# Side-chain changes in a minibinder against a beet DUF6598 protein

An arginine on a loop of the target, a DUF6598 domain-containing protein from Beta vulgaris subsp. vulgaris, met the starting binder with both a salt bridge and hydrogen bonds. The 68-residue minibinder presented two helices to the surrounding strands and loops. All structures and shifts in binding described here were computed, not measured.

Target sequence: MASVKQCQAMKVKFSNNVQATISVKLINGDGEDPADVYGNISGRFGIGSQFTLFEKSQSQYIEVRPGEFIPLERDEVVVPGEASELEITAYLMDYDTLSPDDEIANGKAVFLVKSAGTSDKKPITGKYGSIEVNVVWG

Starting binder: VSDFLIAMLMNAIGDFILYVKEFRKVRKEGGEGSEKELARLLRKIIETAIRIYSIMRRMLEEAEAEAQ

This is the structural model for those sequences.
Amino acid sequence: MASVKQCQAMKVKFSNNVQATISVKLINGDGEDPADVYGNISGRFGIGSQFTLFEKSQSQYIEVRPGEFIPLERDEVVVPGEASELEITAYLMDYDTLSPDDEIANGKAVFLVKSAGTSDKKPITGKYGSIEVNVVWG
Amino acid sequence: VSDFLIAMLMNAIGDFILYVKEFRKVRKEGGEGSEKELARLLRKIIETAIRIYSIMRRMLEEAEAEAQ
């Protein structure tokens, strides 16, 4: 069984990397009504593998009002020391029982990696809506 | 071993934990369609485990090369 000291040593070794904090705000999903949001939001540094920030199937939709933050499953990620760009990819739909689901967001936003304490905001749009992605460099 | 590989590993472990947590939640709640969702989540867990393994193999290769 690993000791607290061994766990702390391992954490220090892996924590040499900087972190980024990501938040996503719903700008609109089609008008001023709440959206029933589902889909995927993921990130990737350079040519690295994708990591997941949000994933809800159509049956797991969540209600989000315009101007509210979309609750992410994960909002902190480790920034590689060599990374220059963070690519955020979103595909979000608005579940509607009476009509075809509306596309809130479908696209990518690319953020330049910056020094600790800085932040950037960029939109990702869809046919009927948009979100705003915010990245805080830690 | 490069900071890039370490960061990739840490982010992949984060995904693995995320999917395992969701798997446990769906299994506990049950309900109609839960078996299909459990299968989907298990596929995600396995895919993430394969990514973790691949990253660790690259880390081992780098570590062995650095020791020469």
């Amino acid at each position: 069984m690993a000791s607290v000291k061994q766990c702390q040593a391992m954490k220090v070794k892996f924590s040499n990397n900087v972190q980024a904090t990501i938040s996503v705000k719903l700008i609109n999903g089609d008008g001023e009504d709440p959206a029933d949001v589902y889909g995927n939001i993921s990130g990737r540094f350079g040519i690295g593998s994708q990591f997941t920030l949000f994933e809800k199937s159509q049956s797991q939709y969540i209600e989000v009002r315009p101007g509210e933050f979309i609750p992410l499953e994960r909002d902190e990620v480790v920034v590689p020391g060599e990374a220059s760009e963070l690519e955020i990819t979103a595909y979000l739909m608005d579940y509607d029982t009476l009509s075809p689901d509306d596309e809130i967001a479908n696209g990518k936003a690319v953020f330049l990696v910056k020094s600790a304490g800085t932040s950037d905001k960029k939109p990702i749009t869809g046919k009927y809506g948009s979100i705003e992605v915010n990245v805080v460099w830690g | 071993v490069s900071d890039f590989l370490i960061a990739m590993l840490m982010n992949a472990i984060g995904d693995f934990i995320l999917y395992v947590k969701e798997f446990r939640k769906v299994r506990k709640e049950g309900g109609e369609g839960s078996e299909k969702e459990l299968a989907r989540l298990l596929r995600k867990i396995i895919e993430t485990a394969i990514r973790i393994y691949s990253i660790m193999r690259r880390m081992l290769e780098e570590a062995e090369a650095e020791a020469q």

Each trial altered the template, meaning the best binder found up to that point.

## Trial 1: A7L

Ala7, in the binder's first helix, rested against the target's Val78 and Pro80. Versus the template, the A7L variant was predicted to be the weaker binder. It could not be placed reliably on the target, perhaps because leucine needed more room than alanine's methyl group.

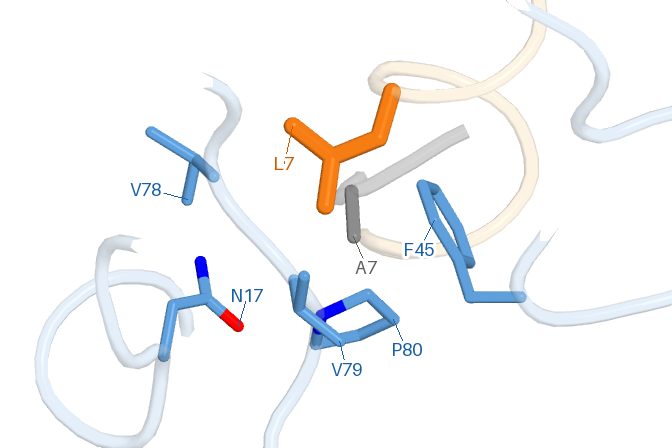
A7L is shown near target Phe45, Val78 and Pro80, with the old side chain gray, the new one orange and target residues blue. Throughout, dashed lines are the polar contacts of just the one model drawn; the text goes by what most predictions agree on, which may be fewer bonds.

## Trial 2: F4Y, D15M and R40V

Binder Phe4 touched target Gly48, Pro80 and Glu82, while Asp15 and Arg40 formed salt bridges to target Arg74 and Glu55, respectively. Together, F4Y, D15M and R40V greatly reduced predicted binding. No dependable pose emerged. Removing both charges was a plausible cause, although no change was tested alone.

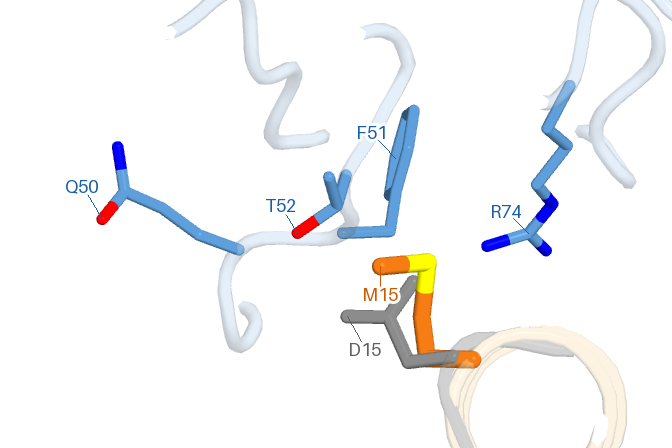
D15M is overlaid on the template's pose beside target Phe51, Thr52 and Arg74.

## Trial 3: F4T

F4T replaced the ring lying against target Gly48, Pro80 and Glu82 with a small polar side chain. In the model, it appeared highly beneficial to binding, and the variant became the template. Thr4 still touched Pro80, and binder Met8 gained packing against target Phe45 and Ser49, although Met10 left target Phe14 and Asn11 lost a hydrogen bond to target Arg74. The smaller residue may have let this helix settle differently.

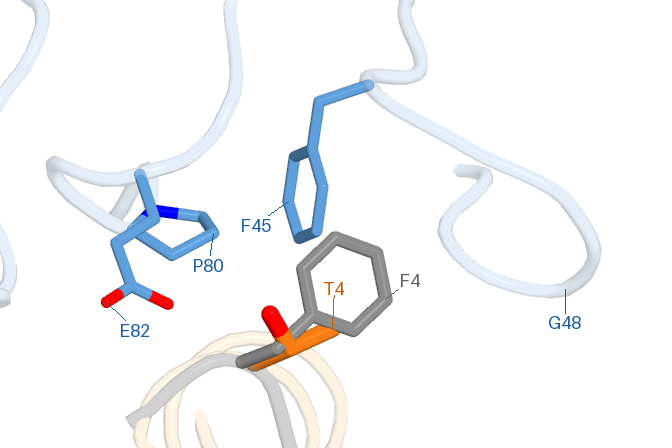
F4T is shown with target Phe45, Gly48, Pro80 and Glu82.

## Trial 4: N11I

Binder Asn11 packed against target Phe51 and Val78 and made backbone-mediated hydrogen bonds with Arg74 and Val78. The N11I variant was predicted to bind far more weakly than the template. Its placement was uncertain, but isoleucine's side chain cannot form hydrogen bonds and probably sacrificed the link to the Val78 backbone.

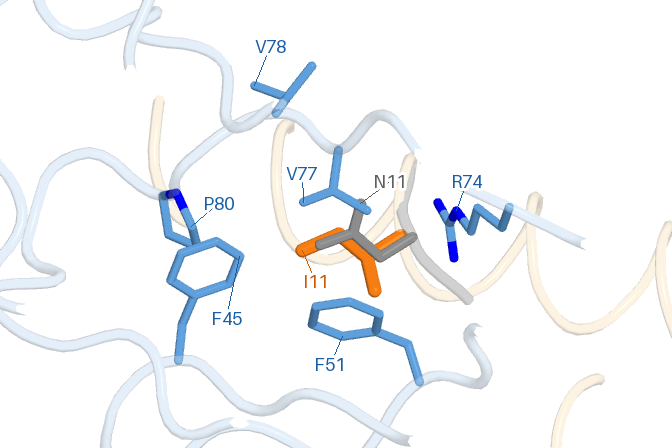
N11I is shown among target Phe51, Arg74, Val77 and Val78.

## Trial 5: L18K and R51V

Binder Leu18 leaned on target Glu73, and Arg51 hydrogen-bonded to the backbone of target Gln50. In this binder, L18K with R51V sharply reduced computed binding. Without a trustworthy pose, the cause remained open: valine could not replace arginine's hydrogen bond, and lysine may have packed less well than leucine.

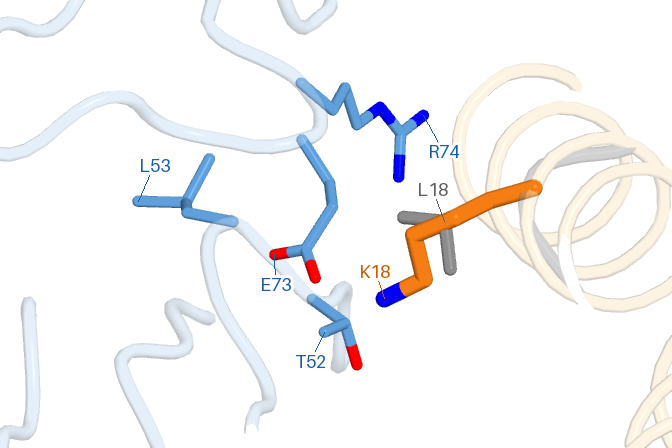
L18K is overlaid on the template's pose near target Thr52, Glu73 and Arg74.

## Trial 6: N11E

N11E put a longer, acidic side chain where asparagine had bonded to the backbone of target Val78. It appeared severely detrimental to modelled binding, and no reliable pose was found. Charged glutamate, like isoleucine, lacks a side-chain hydrogen-bond donor, suggesting that the position needed a compact donor and that polarity alone was insufficient.

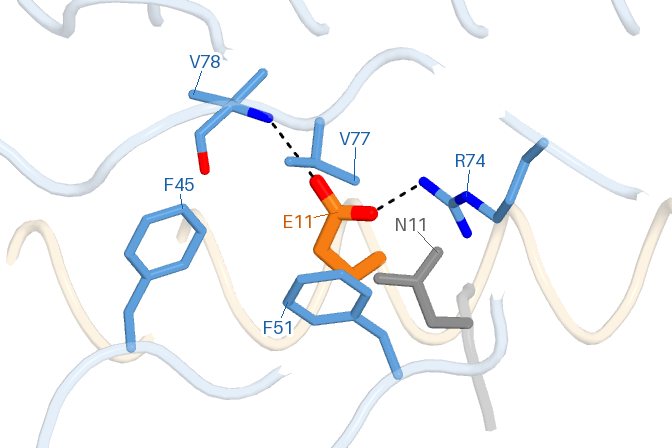
N11E is shown among target Phe45, Phe51, Arg74 and Val78.

## Trial 7: K36E, L41Y and K44R

In the binder's second helix, Lys36 and Leu41 had no lasting target contact, and Lys44 only grazed target Glu55. The variant with K36E, L41Y and K44R was predicted to be the stronger binder and became the template. Tyr41 hydrogen-bonded to target Gln60, Arg44 formed a salt bridge with Glu55, and Glu36 found no steady partner. Binder Glu37 and Arg40 gained hydrogen bonds to target Ser59 and Gln60, respectively, while binder Glu22 and Glu37 lost theirs to Gln60. This rebuilt polar network probably explained the gain.

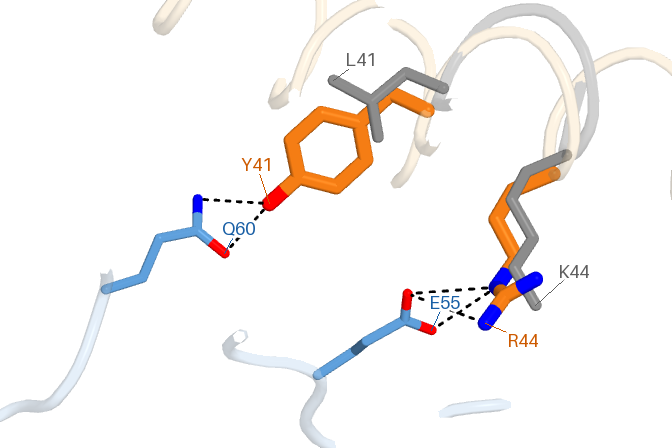
K44R and L41Y are shown with target Glu55 and Gln60.

## Trial 8: L18M and G33H

Binder Leu18 lay against target Thr52 and Glu73, whereas Gly33, in the binder's loop, had no steady partner. L18M with G33H boosted predicted binding, and both were carried forward. Met18 kept leucine's contacts and also reached target Arg74, while His33 met target Ser59. Binder Asp15 lost its packing against target Thr52. Flexible methionine, the added histidine side chain or both may have improved the fit.

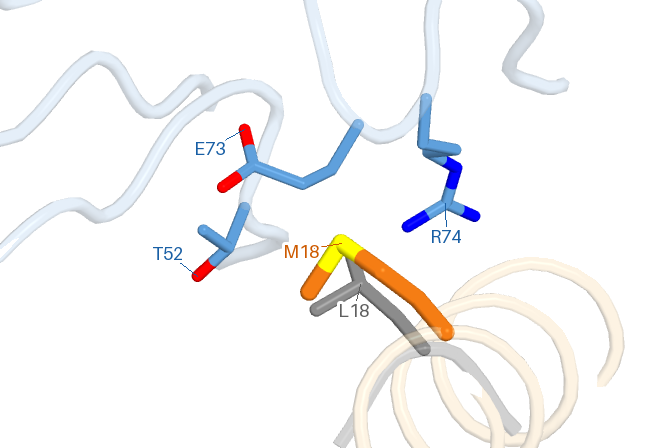
L18M is shown with target Thr52, Glu73 and Arg74.

## Trial 9: D3N, T4F and M10I

Binder Asp3 made a backbone hydrogen bond with target Asn17 and sat near the like-charged target Glu82. Thr4 hydrogen-bonded to that glutamate, and Met10 touched target Val78. D3N, T4F and M10I together appeared inconsequential for predicted binding, so the template stood. Asn3 bonded to Glu82, Ile10 kept the Val78 contact, and Phe4 packed against target Phe45, Pro80, Glu82 and Ala83. The earlier cost of phenylalanine may therefore have depended on its surroundings, or been offset here.

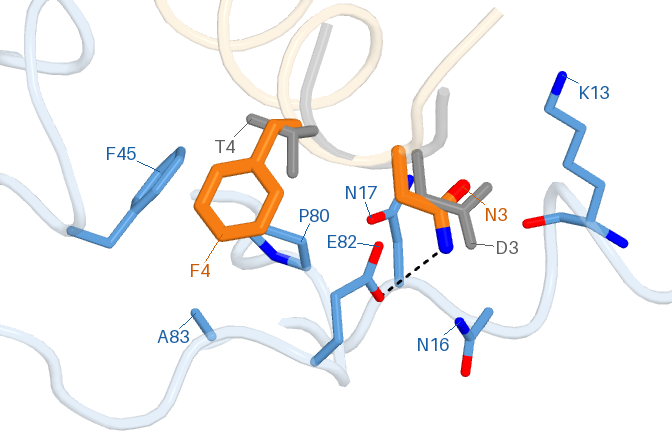
D3N and T4F are shown near target Asn16, Asn17, Phe45, Pro80 and Glu82.

## Trial 10: I6S and M10I

Binder Ile6 brushed target Asn17, and Met10 rested on target Val78. Versus the template, the variant with I6S and M10I was predicted to be about equally good, and it was not adopted. Ser6 touched target Phe14 and hydrogen-bonded to Asn17. Ile10 retained the Val78 packing, but binder Asn11 lost it, so gains and losses may have balanced.

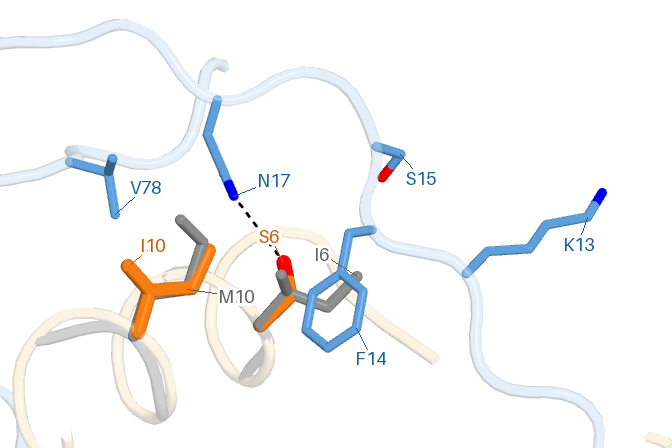
M10I and I6S are shown near target Phe14, Asn17 and Val78, with the template overlaid on the variant's pose.

## Trial 11: E36K and R44K

Binder Glu36 had no steady target contact, while Arg44 paired with target Glu55. Restoring both lysines through E36K and R44K reduced computed binding. Lys44 scarcely reached Glu55, and Lys36 found no partner. Arginine's longer reach and broad guanidinium group probably mattered, although the charge reversal at position 36 could have contributed.

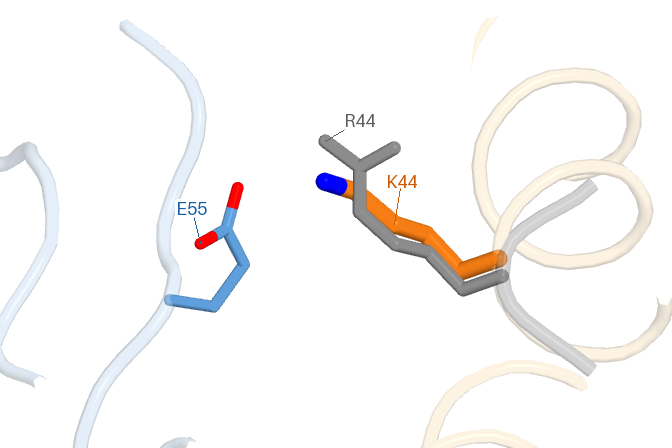
R44K is shown with target Glu55.

## Trial 12: E22M, Y41L and R44H

Binder Glu22 formed a salt bridge with target Lys56 while lying against target Glu73. Tyr41 and Arg44 engaged target Gln60 and Glu55. E22M, Y41L and R44H together appeared detrimental to modelled binding. Met22 packed against Glu55 and Glu73, but Leu41 lost contact and His44 only skimmed Glu55. The new packing apparently could not repay the lost polar bonds.

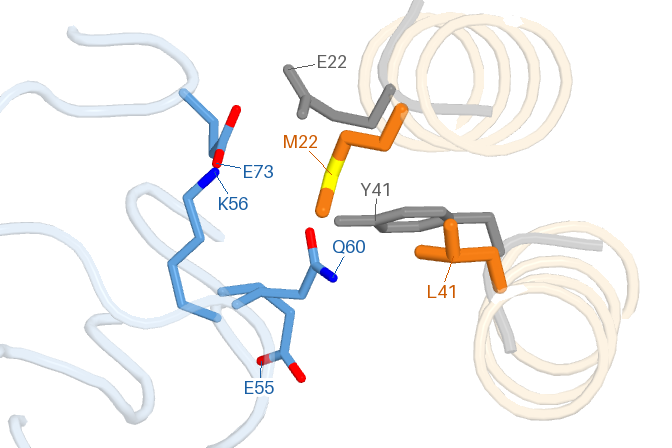
E22M and Y41L are shown with target Glu55, Lys56, Gln60 and Glu73.

## Trial 13: E22R and H33L

Binder Glu22 paired with target Lys56, and His33 touched target Ser59. The variant with E22R and H33L was predicted to be much weaker than the template. Arg22 gained a salt bridge to target Glu73 but faced the positive Lys56. Leu33 made no steady contact, and binder Glu37 lost its bond to Ser59. Repulsion, a looser hold on Ser59 or both could have been responsible.

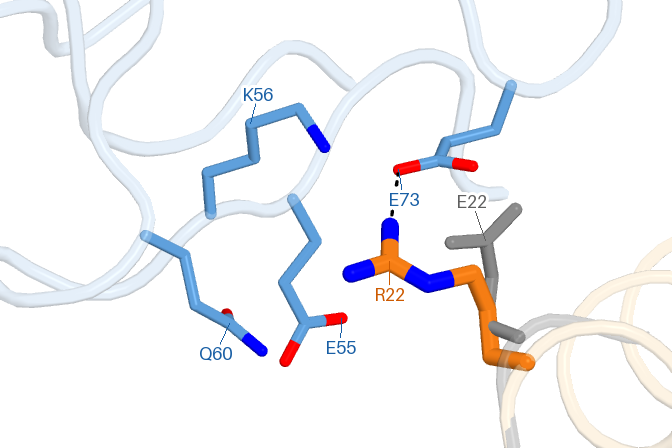
E22R is shown near target Glu55, Lys56 and Glu73.

## Trial 14: G14N, E22M and E37R

Binder Gly14 grazed target Arg74, Glu22 paired with target Lys56, and Glu37 contacted target Ser59 and Gln60. Combining G14N, E22M and E37R lowered predicted binding. Asn14 remained marginal and Arg37 kept both partners, while Met22 touched only target Glu73. The missing Lys56 salt bridge was a likely contributor, though binder Asn11 also lost contact with target Val77.

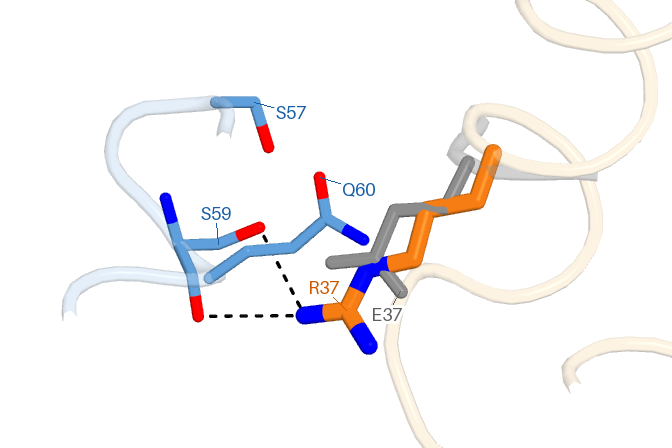
E37R is shown with target Ser57, Ser59 and Gln60.

## Trial 15: D3T, E22D and R44I

The binder's Asp3, Glu22 and Arg44 engaged the target's Asn17, Lys56 and Glu55, respectively. D3T, E22D and R44I together appeared strongly detrimental to computed binding. Thr3 hydrogen-bonded to target Glu82, but the shorter Asp22 lost Lys56 while staying near the negative target Glu73. Ile44 made no lasting contact, and binder Tyr19 lost its hydrogen bond to Glu55. The broken salt bridges probably dominated.

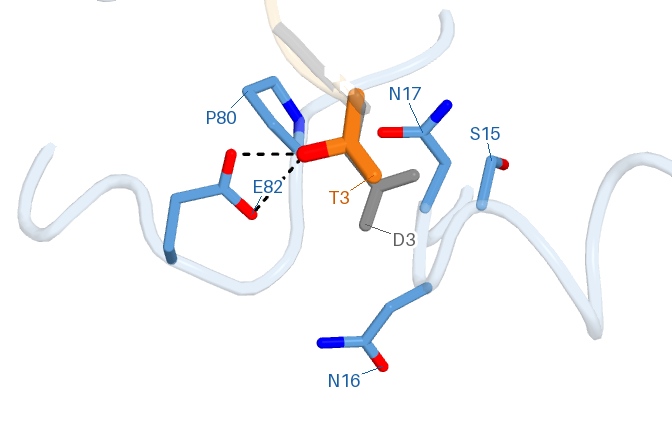
D3T is shown near target Asn16, Asn17 and Glu82.

## Trial 16: D3N, D15S and R40M

Binder Asp3 bonded to target Asn17, Asp15 to target Arg74 and the Thr52 backbone, and Arg40 to target Glu55 and Gln60. In this binder, D3N, D15S and R40M greatly reduced predicted binding. Asn3 reached the backbone of target Lys13, Ser15 offered only a hydrogen bond to Arg74, and Met40 hardly met arginine's former partners. As in trial 2, losing the charges at positions 15 and 40 was the likely cause.

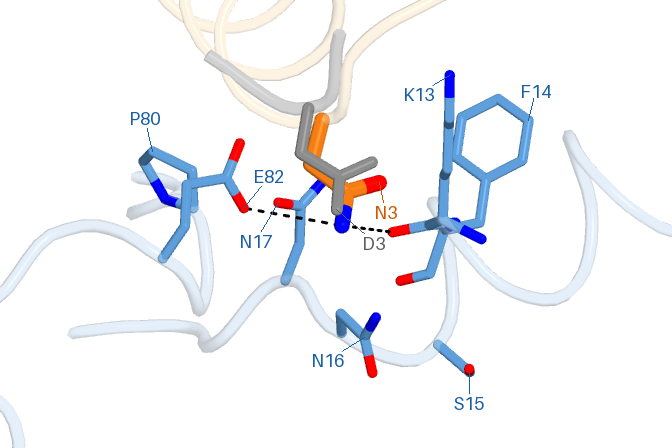
D3N is shown near target Lys13, Asn17 and Glu82.

## The design carrying F4T, L18M, G33H, K36E, L41Y and K44R

The template established in trial 8 was the best overall, with far better predicted binding than the start and a confidently modelled interface.

Final binder: VSDTLIAMLMNAIGDFIMYVKEFRKVRKEGGEHSEEELARYLRRIIETAIRIYSIMRRMLEEAEAEAQ

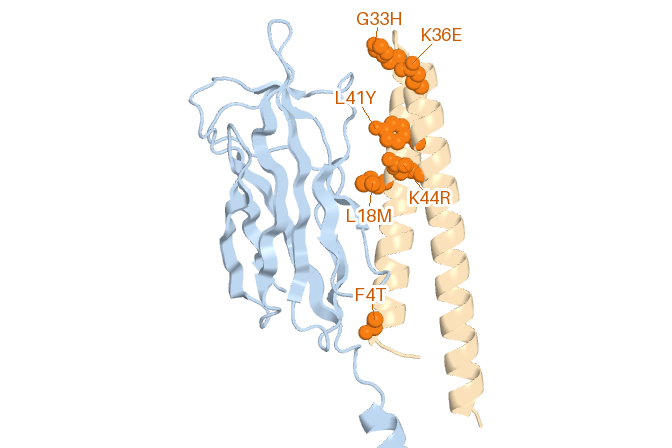
The whole complex is shown with the target pale blue, the binder pale orange and side chains that differ from the start as orange spheres.

## What the target wants from a binder

Near the target's Phe45, Val78 and Pro80, the predictions favored a small Ala7 and nonpolar packing from Met8. Threonine helped greatly at binder position 4, although phenylalanine was tolerated in a later combination. Positions 6 and 10 seemed more permissive. Asn11, bonded to the target's backbone, accepted neither isoleucine nor glutamate.

Elsewhere, the predictions favored complementary charges with sufficient reach: binder Asp15 against target Arg74, Glu22 against target Lys56, and Arg40 and Arg44 against target Glu55. The binder's Met18 and His33 added packing, and Tyr41 a hydrogen bond. These preferences came from grouped changes, so each is individually less certain. The changes to avoid, on this evidence, were enlarging Ala7, removing the amide of Asn11, and shortening, neutralizing or reversing the side chains that formed salt bridges.